# Mutating an antibody against ribosomal protein uS15

The antibody Fv studied here covers a helical surface and a neighbouring loop near the C-terminus of small ribosomal subunit protein uS15 from Picrophilus torridus. Every structure is computed, and every verdict on binding is a prediction drawn from a modelled interface, not a measurement.

Target: MARMHTRKRGRSGSKRIEVRERPSWIQYSDDEIKEMIVKMRKQGMTKSMIGIRLRDQYAIPGTRPVLHMKLGQVLKENNLESDVPEDLQALIERYKRAMKHLSLNKHDMNNKRKAQLIMSKMLRLIRYYKRTSRLPQDWSLERVLQ

Starting design: VH: QVQLQESGPGLVKPSETLSLTCTVSGFDFGFDSWHWVRQAPGKGLEWLGVIYGAEIPSYNTPFTSRLTISVDTSKNQFSLKLSSVTAADTAVYYCARYNFNFDVHWGQGTLVTVSS VL: EIVLTQSPDFQSVTPKEKVTITCRASQSVSRFLHWYQQKPDQSPKLLIKHASTLESGIPSRFSGSGSGTDFTLTINSLEAEDAATYYCQQTFNSPHTFGQGTKLEIK

Structure prediction before any mutation:
């Protein structure tokens, strides 16, 4: 029974059964689930990681069948949704880690070169997203400093 | 320790191109943002533009057709070219560097006068 | 473009008094608002970054507050050396606009 309604981590082509009713085996309230999501996000987890944690640790197949809202909507209601695409956000986080390491190890030429490559990738991706209107034209890279 | 110094002609004729160079010591251009800011006599600060990581410039809207910011990494310099100048372009020109944590360094500024 | 409007444009102030300068943004800049001091014939000097973080080497009598659209620079006990022009700058959107400036003089 639970296996037919539980989403497992799939291979390729994973399919979700649309659930119109809350699965009876969910033992957490809507508010408890939202609090779990908020906590995991504040710990730095991506939407993908949160979805996997909900499924694997808490047996929650997804936010849509349980909360009737997307995970991104839950994060947005709590002011935790990123305003940049996830691939750009990932590069930003890599850049911040590389720059933090470089501040402690100023003569690490390998890390310096890696940080320069990340910056170049970020700049090209930002240019692409501005051209395709996925970022505003006036979006400023300085927003991501902190 | 980062130091910035502007250089270029102090006098430029109307309709010509204003060209300035900022020489940077103790740093390379791959990490930070490199800015030009100007200040007309007795007036406030005006941000002109930036170049990020020696690659991508971004210009203040009134200047998009006249302004070019570029980098010469072999000389540790970044430059400003402002075409078709008028007396309204008379100002002290500053170069500046800041990173995303907003650690900021300014040049000393250089006065450029646009006059016949 | 984000317009920053400072208030007042000019203020004559008695030493040891508290001085407050405001900066209002035409739209939210979150906390990406910075304060500079500029004395005649000098480059701008960063005082406060990201609304409220005091720059290293700046006296503790300077403080900043605010977020979004309304920001304040405070000088708790004005000293004679604080006579200068003060600017806010936002780095939330390109272009990175400055306020029009606030000139402080000692009375």
């Amino acid at each position: 029974m639970a296996r037919m309604h539980t989403r497992k981590r799939g291979r390729s082509g994973s399919k979700r059964i649309e659930v119109r009713e809350r699965p009876s085996w969910i033992q957490y309230s809507d508010d408890e689930i939202k609090e779990m999501i908020v906590k995991m996000r504040k710990q730095g987890m991506t939407k993908s990681m949160i979805g996997i944690r909900l499924r694997d640790q808490y047996a929650i197949p997804g936010t849509r069948p349980v909360l009737h809202m997307k995970l991104g909507q839950v994060l947005k209601e709590n002011n935790l949704e990123s305003d940049v695409p996830e691939d750009l956000q990932a590069l930003i986080e890599r850049y911040k880690r590389a720059m933090k390491h470089l501040s402690l190890n100023k003569h690490d030429m390998n890390n310096k070169r890696k940080a320069q490559l990340i910056m170049s990738k970020m700049l090209r991706l930002i240019r692409y997203y501005k051209r395709t209107s996925r970022l505003p034209q006036d979006w400023s890279l300085e927003r991501v400093l902190q | 320790q980062v130091q910035l110094q502007e250089s270029g002609p102090g006098l430029v004729k109307p309709s010509e191109t204003l060209s300035l160079t900022c020489t940077v010591s103790g740093f390379d251009f791959g990490f930070d943002s490199w800015h030009w800011v100007r200040q007309a006599p007795g007036k406030g600060l005006e941000w002109l533009g930036v170049i990020y990581g020696a690659e991508i410039p971004s210009y203040n809207t009134p200047f998009t057709s006249r302004l070019t910011i570029s980098v010469d990494t072999s000389k540790n310099q970044f430059s400003l070219k402002l075409s078709s100048v008028t007396a309204a372009d008379t100002a002290v020109y500053y170069c500046a560097r800041y990173n995303f944590n907003f650690d900021v360094h300014w040049g000393q500024g250089t006065l450029v006068t646009v006059s016949s | 473009e984000i317009v920053l409007t400072q208030s007042p444009d000019f203020q004559s102030v008695t030493p040891k008094e508290k001085v407050t300068i405001t900066c209002r943004a035409s739209q939210s800049v979150s906390r990406f608002l910075h304060w500079y001091q500029q004395k005649p014939d000098q480059s701008p000097k960063l005082l406060i970054k990201h609304a409220s973080t005091l720059e290293s080497g700046i006296p503790s009598r300077f403080s900043g507050s605010g977020s979004g659209t309304d920001f304040t620079l405070t000088i708790n006990s004005l000293e004679a050396e604080d006579a200068a022009t003060y600017y806010c700058q936002q780095t939330f959107n390109s272009p990175h606009t400055f306020g029009q400036g606030t000139k402080l003089e000692i009375k």

Numbering is sequential along each chain, with no antibody scheme applied. Heavy-chain and light-chain residues belong to the binder; the residues they contact belong to the target.

## Round 1: heavy-chain Y98→R, light-chain R31→K

Q: Heavy-chain Y98 rests against target E142, and light-chain R31 grazes Q146. Is the predicted effect of these mutations on affinity positive, negative, or null?

A: Positive, and both are carried forward. R98 adds a salt bridge to E142, while K31 has no stable partner. Charge pairing is the likely reason, though neither mutation is tested alone.

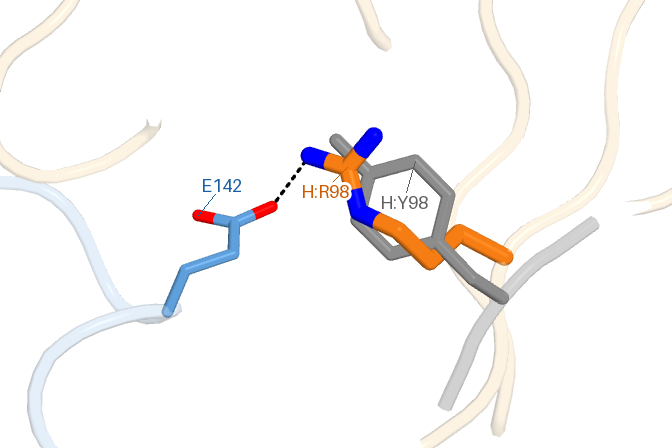
Heavy-chain Y98→R beside target E142, with the old side chain gray, the new one orange and the target blue. These views use one predicted model apiece and draw its polar contacts as dashes; only those that persist from model to model count as bonds in the text.

## Round 2: light-chain F32→H and H96→R

Q: Light-chain F32 lies against target E142 and R143, and H96 hydrogen-bonds to S140 and E142. Does this pair improve or worsen predicted binding?

A: It worsens it greatly and is dropped. The complex cannot be modelled reliably, so contacts cannot explain the loss.

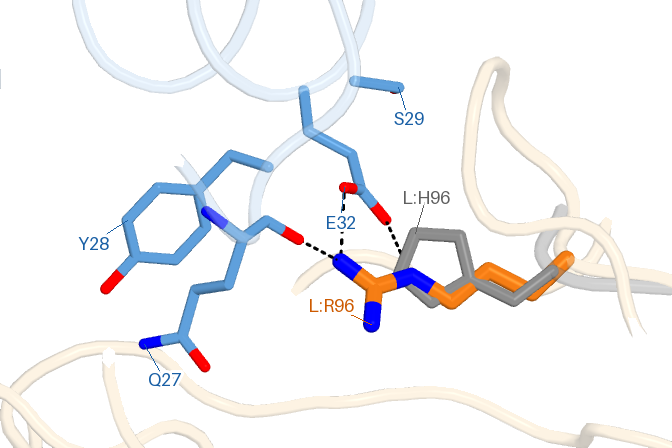
Light-chain H96→R, with the old binder overlaid on the new pose, and target Q27, Y28, S29 and E32.

## Round 3: heavy-chain D28→E, light-chain S94→L

Q: Heavy-chain D28 forms a salt bridge with target K112 and a hydrogen bond with Q116. Light-chain S94 bonds to D138, backbone to backbone. Is this variant a predicted gain, loss, or neutral for binding?

A: A gain, and both mutations stay. L94 keeps the backbone bond and settles against D138 and S140, while E28 makes no lasting contact here. The added packing may be responsible.

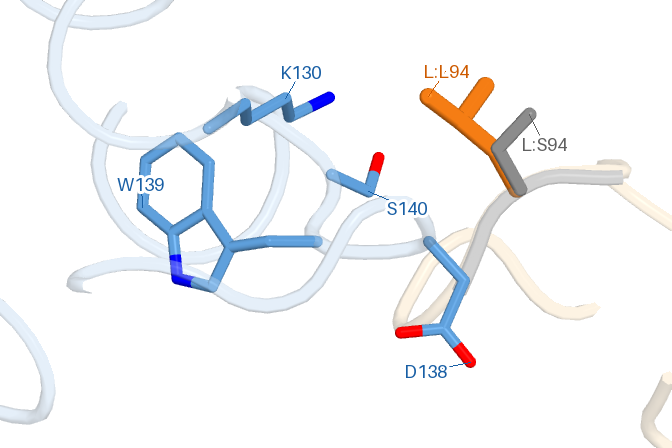
Light-chain S94→L with target K130, D138, W139 and S140.

## Round 4: heavy-chain N101→G, light-chain F32→N

Q: Heavy-chain N101 has no regular partner, and light-chain F32 meets target R143 and Q146. Are these mutations likely to make the binder stickier?

A: No, predicted binding is about unchanged, and neither is kept. N32 only brushes E142 and R143, while heavy-chain F100 shifts from M99 to M119 and L141, perhaps compensating.

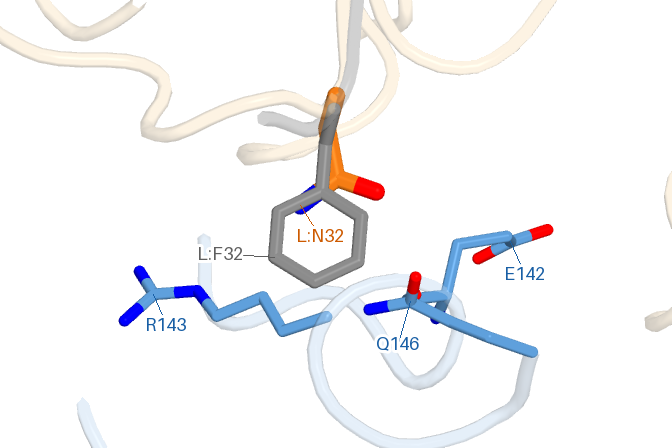
Light-chain F32→N with target E142, R143 and Q146.

## Round 5: heavy-chain F29→P, E55→I and I56→L

Q: Heavy-chain F29 touches target K112, E55 hydrogen-bonds to S120, and I56 contacts L123 and R127. Is the expected effect on affinity positive, negative, or null?

A: Positive, making this the best design so far. I55 lies along S120, L123 and R124, with a backbone hydrogen bond to R127. L56 additionally reaches I126, and P29 skims K112 and Q116. Fuller nonpolar cover around L123 may help, but the credit cannot be divided.

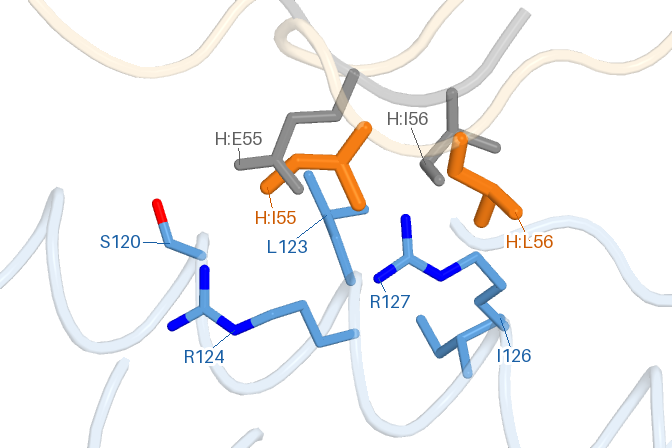
Heavy-chain E55→I and I56→L with target S120, L123, R124, I126 and R127.

## Round 6: heavy-chain F31→W, light-chain K31→T and F92→D

Q: Heavy-chain F31 sits against target M119 and L123. Light-chain K31 touches Q146, and F92 touches R143. Do these mutations improve or worsen modelled binding?

A: Neither; they look neutral and are set aside. W31 spreads toward Y95 and M99 but leaves L123, D92 forms a salt bridge with R143, and T31 scarcely reaches Q146. The exchanges may cancel.

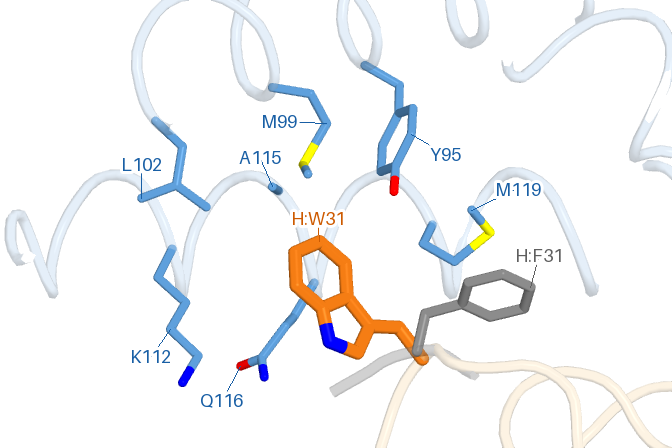
Heavy-chain F31→W with target residues including Y95, M99, A115, Q116 and M119.

## Round 7: heavy-chain I55→W and F100→V, light-chain L94→Y

Q: Heavy-chain I55 covers target S120, L123 and R124, and F100 spans M99 and L145. Light-chain L94 meets D138 and S140. Is the binding prediction gain, loss, or neutral?

A: Loss, so the variant is discarded. Y94 adds W139, but W55 gives up S120 and the R127 bond, V100 loses M99, and heavy-chain Y52 leaves L123 and E142. The heavy-chain losses probably dominate.

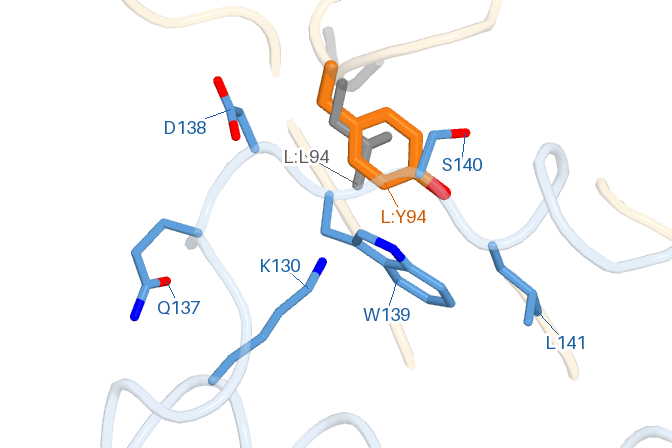
Light-chain L94→Y with target K130 and Q137 through L141.

## Round 8: heavy-chain G30→L, Y52→N and I55→V

Q: Heavy-chain G30 grazes target Q116, Y52 contacts L123 and L141 and hydrogen-bonds to E142, and I55 covers S120, L123 and R124. Is a stickier binder likely?

A: No, it is predicted to be less sticky and is not kept. L30 rests on Q116, but N52 loses E142, and V55 loses S120 and R124. The shorter side chains seem to lack reach.

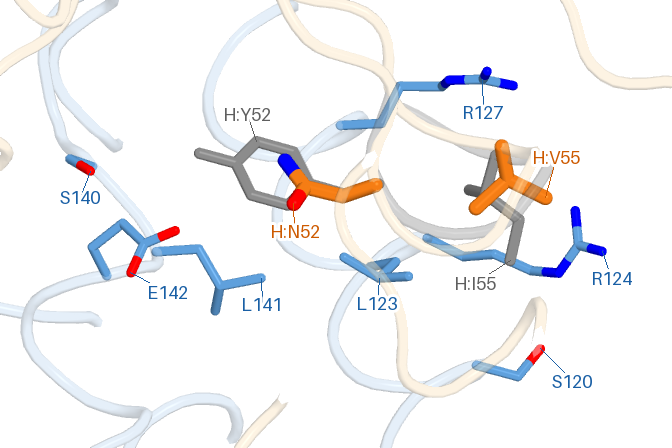
Heavy-chain I55→V and Y52→N with target residues including S120, L123, R124, L141 and E142.

## Round 9: heavy-chain P29→H, F31→N and L56→I

Q: Heavy-chain P29 skims target K112 and Q116, F31 meets M119 and L123, and L56 touches L123, I126 and R127. Is the computed effect on affinity positive, negative, or null?

A: Roughly null, so the best design so far stands. H29 touches K112, I56 keeps the leucine's partners, and N31 has no persistent contact. The ring at heavy-chain 31 appears dispensable here.

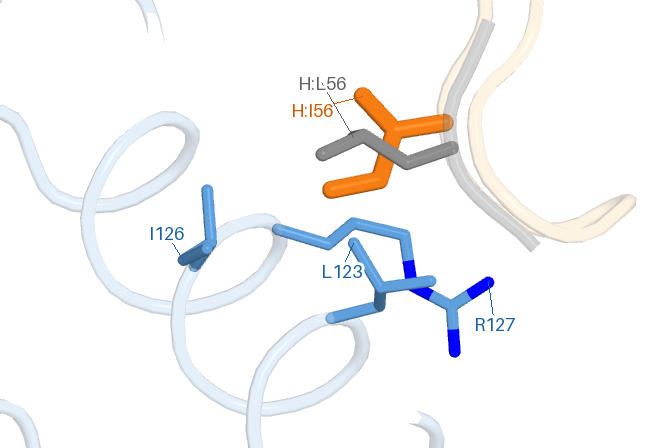
Heavy-chain L56→I with target L123, I126 and R127.

## Round 10: heavy-chain G30→F and I55→E, light-chain L94→S

Q: Heavy-chain G30 brushes target Q116, I55 covers S120, L123 and R124, and light-chain L94 meets D138 and S140. Does predicted binding improve or worsen?

A: Neither, and nothing is adopted. E55 hydrogen-bonds to S120 but leaves L123 and R124, and S94 keeps only its backbone bond. New packing by heavy-chain F30 against Q116, and F31 against Y95 and K112, may offset these reversions.

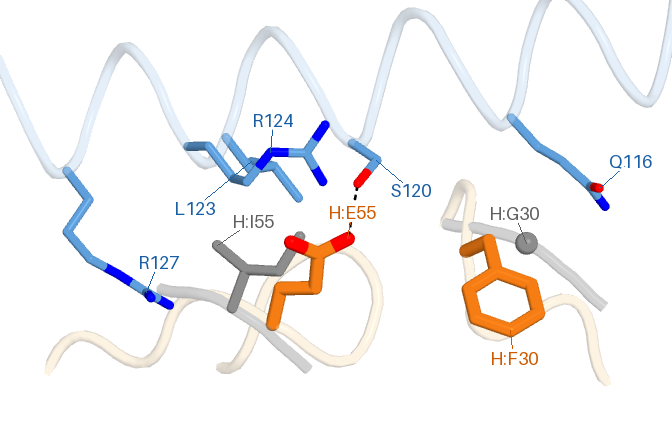
Heavy-chain I55→E and G30→F with target Q116, S120, L123, R124 and R127.

## Round 11: light-chain N93→S and H96→R

Q: Light-chain N93 hydrogen-bonds to target D138 and R143, and H96 to S140. Is this a gain, a loss, or neutral for modelled binding?

A: Neutral, and it is set aside. S93 retains only R143. R96 forms a salt bridge with E142 as heavy-chain Y52 loses that partner, plausibly an even trade. H96→R alone therefore seems insufficient to explain round 2.

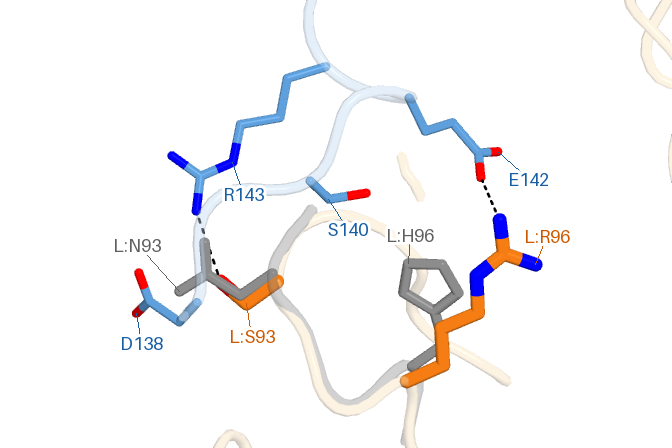
Light-chain N93→S and H96→R with target D138, S140, E142 and R143.

## Round 12: heavy-chain I55→V and R98→Y, light-chain L94→Y

Q: Heavy-chain I55 covers target S120, L123 and R124, R98 pairs with E142, and light-chain L94 meets D138 and S140. Are these mutations likely to add stickiness?

A: No, weaker binding is predicted, and they are dropped. Y98 hardly reaches E142, and V55 keeps only its backbone bond to R127. Losing the salt bridge and packing probably outweighs Y94's new contacts with W139 and the L141 backbone.

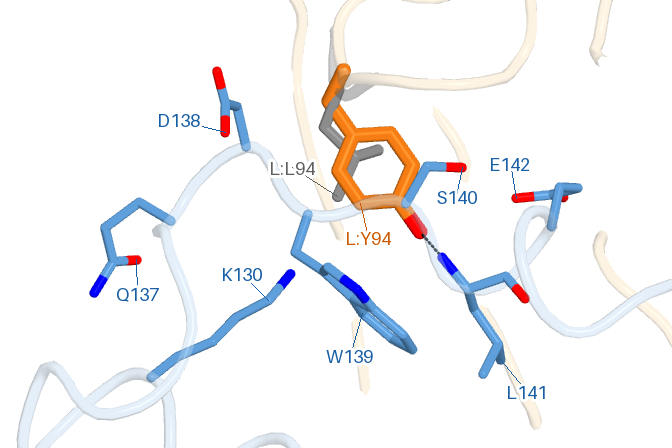
Light-chain L94→Y with target K130 and Q137 through E142.

## Round 13: light-chain L94→H and H96→K

Q: Light-chain L94 lies against target D138 and S140, and H96 hydrogen-bonds to S140. Is the predicted effect on affinity positive, negative, or null?

A: About null, and neither is kept. Both replacements preserve those contacts, and K96 adds a salt bridge to E142. Light-chain T91 loses S140 and E142, possibly cancelling the benefit.

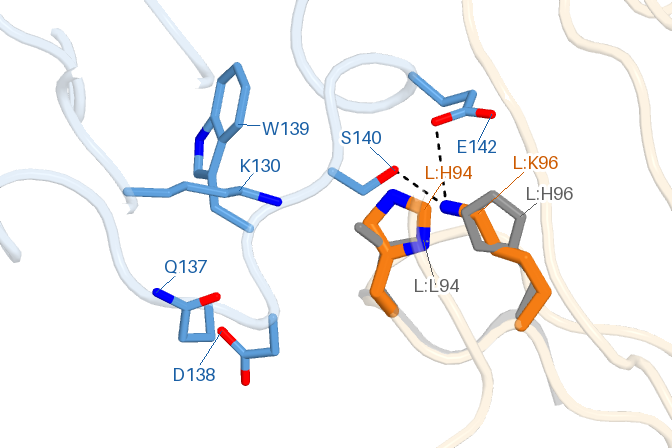
Light-chain L94→H and H96→K with target residues including D138, S140 and E142.

## Round 14: heavy-chain I55→Y, light-chain F32→L

Q: Heavy-chain I55 covers target S120, L123 and R124, and light-chain F32 touches R143 and Q146. Does this pair improve or worsen expected binding?

A: Neither, so the best design so far remains. Y55 lies along L123, R124 and R127, hydrogen-bonding to the last, and L32 keeps the phenylalanine's partners. Both seem to offer comparable cover.

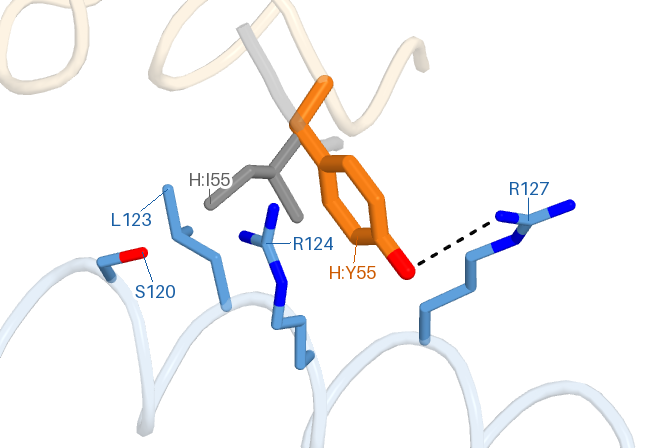
Heavy-chain I55→Y with target S120, L123, R124 and R127.

## Round 15: heavy-chain E28→Y and L56→D

Q: Heavy-chain E28 now forms a salt bridge with target K112, and L56 touches L123, I126 and R127. Is the binding prediction gain, loss, or neutral?

A: Neutral, and neither is adopted. Y28 contacts K112 and hydrogen-bonds to Q116, while D56 keeps L123 and forms a salt bridge with R127. The new charge pair may make up for lost contacts.

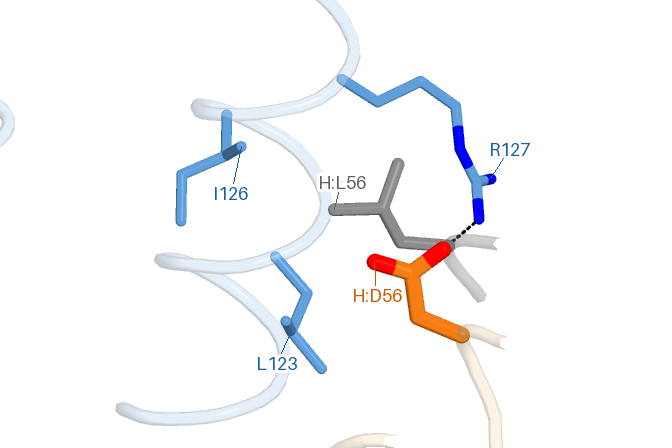
Heavy-chain L56→D with target L123, I126 and R127.

## The best design overall

The round 5 design is predicted to bind far better than the start, with a confidently modelled interface. It carries heavy-chain D28→E, F29→P, E55→I, I56→L and Y98→R, plus light-chain R31→K and S94→L.

Final design: VH: QVQLQESGPGLVKPSETLSLTCTVSGFEPGFDSWHWVRQAPGKGLEWLGVIYGAILPSYNTPFTSRLTISVDTSKNQFSLKLSSVTAADTAVYYCARRNFNFDVHWGQGTLVTVSS VL: EIVLTQSPDFQSVTPKEKVTITCRASQSVSKFLHWYQQKPDQSPKLLIKHASTLESGIPSRFSGSGSGTDFTLTINSLEAEDAATYYCQQTFNLPHTFGQGTKLEIK

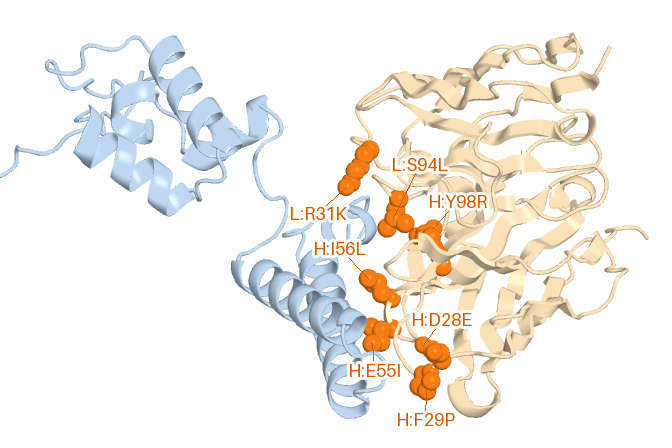
The whole final complex, with the target pale blue, the binder pale orange and side chains that differ from the start as orange spheres.

## What this target wants

At target E142, the predictions favor a salt bridge from heavy-chain R98 and a hydrogen bond from heavy-chain Y52. Another positive charge at light-chain 96 brings no evident gain.

Around target L123, they favor isoleucine and leucine at heavy-chain 55 and 56, although tyrosine or glutamate at 55 and isoleucine or aspartate at 56 appear in neutral variants. Heavy-chain F100 supplies nonpolar cover for target M99 and L145.

Light-chain 91 through 94 and 96 hold target D138, S140, E142 and R143. The backbone bond from light-chain 94 survives every substitution there, and leucine adds packing that serine lacks.

The predictions argue against combining light-chain F32→H with H96→R. They also suggest avoiding valine or tryptophan at heavy-chain 55, smaller residues at heavy-chain 52 and 100, removal of heavy-chain R98, and tyrosine at light-chain 94. Each appears only alongside other mutations, so individual blame remains an inference.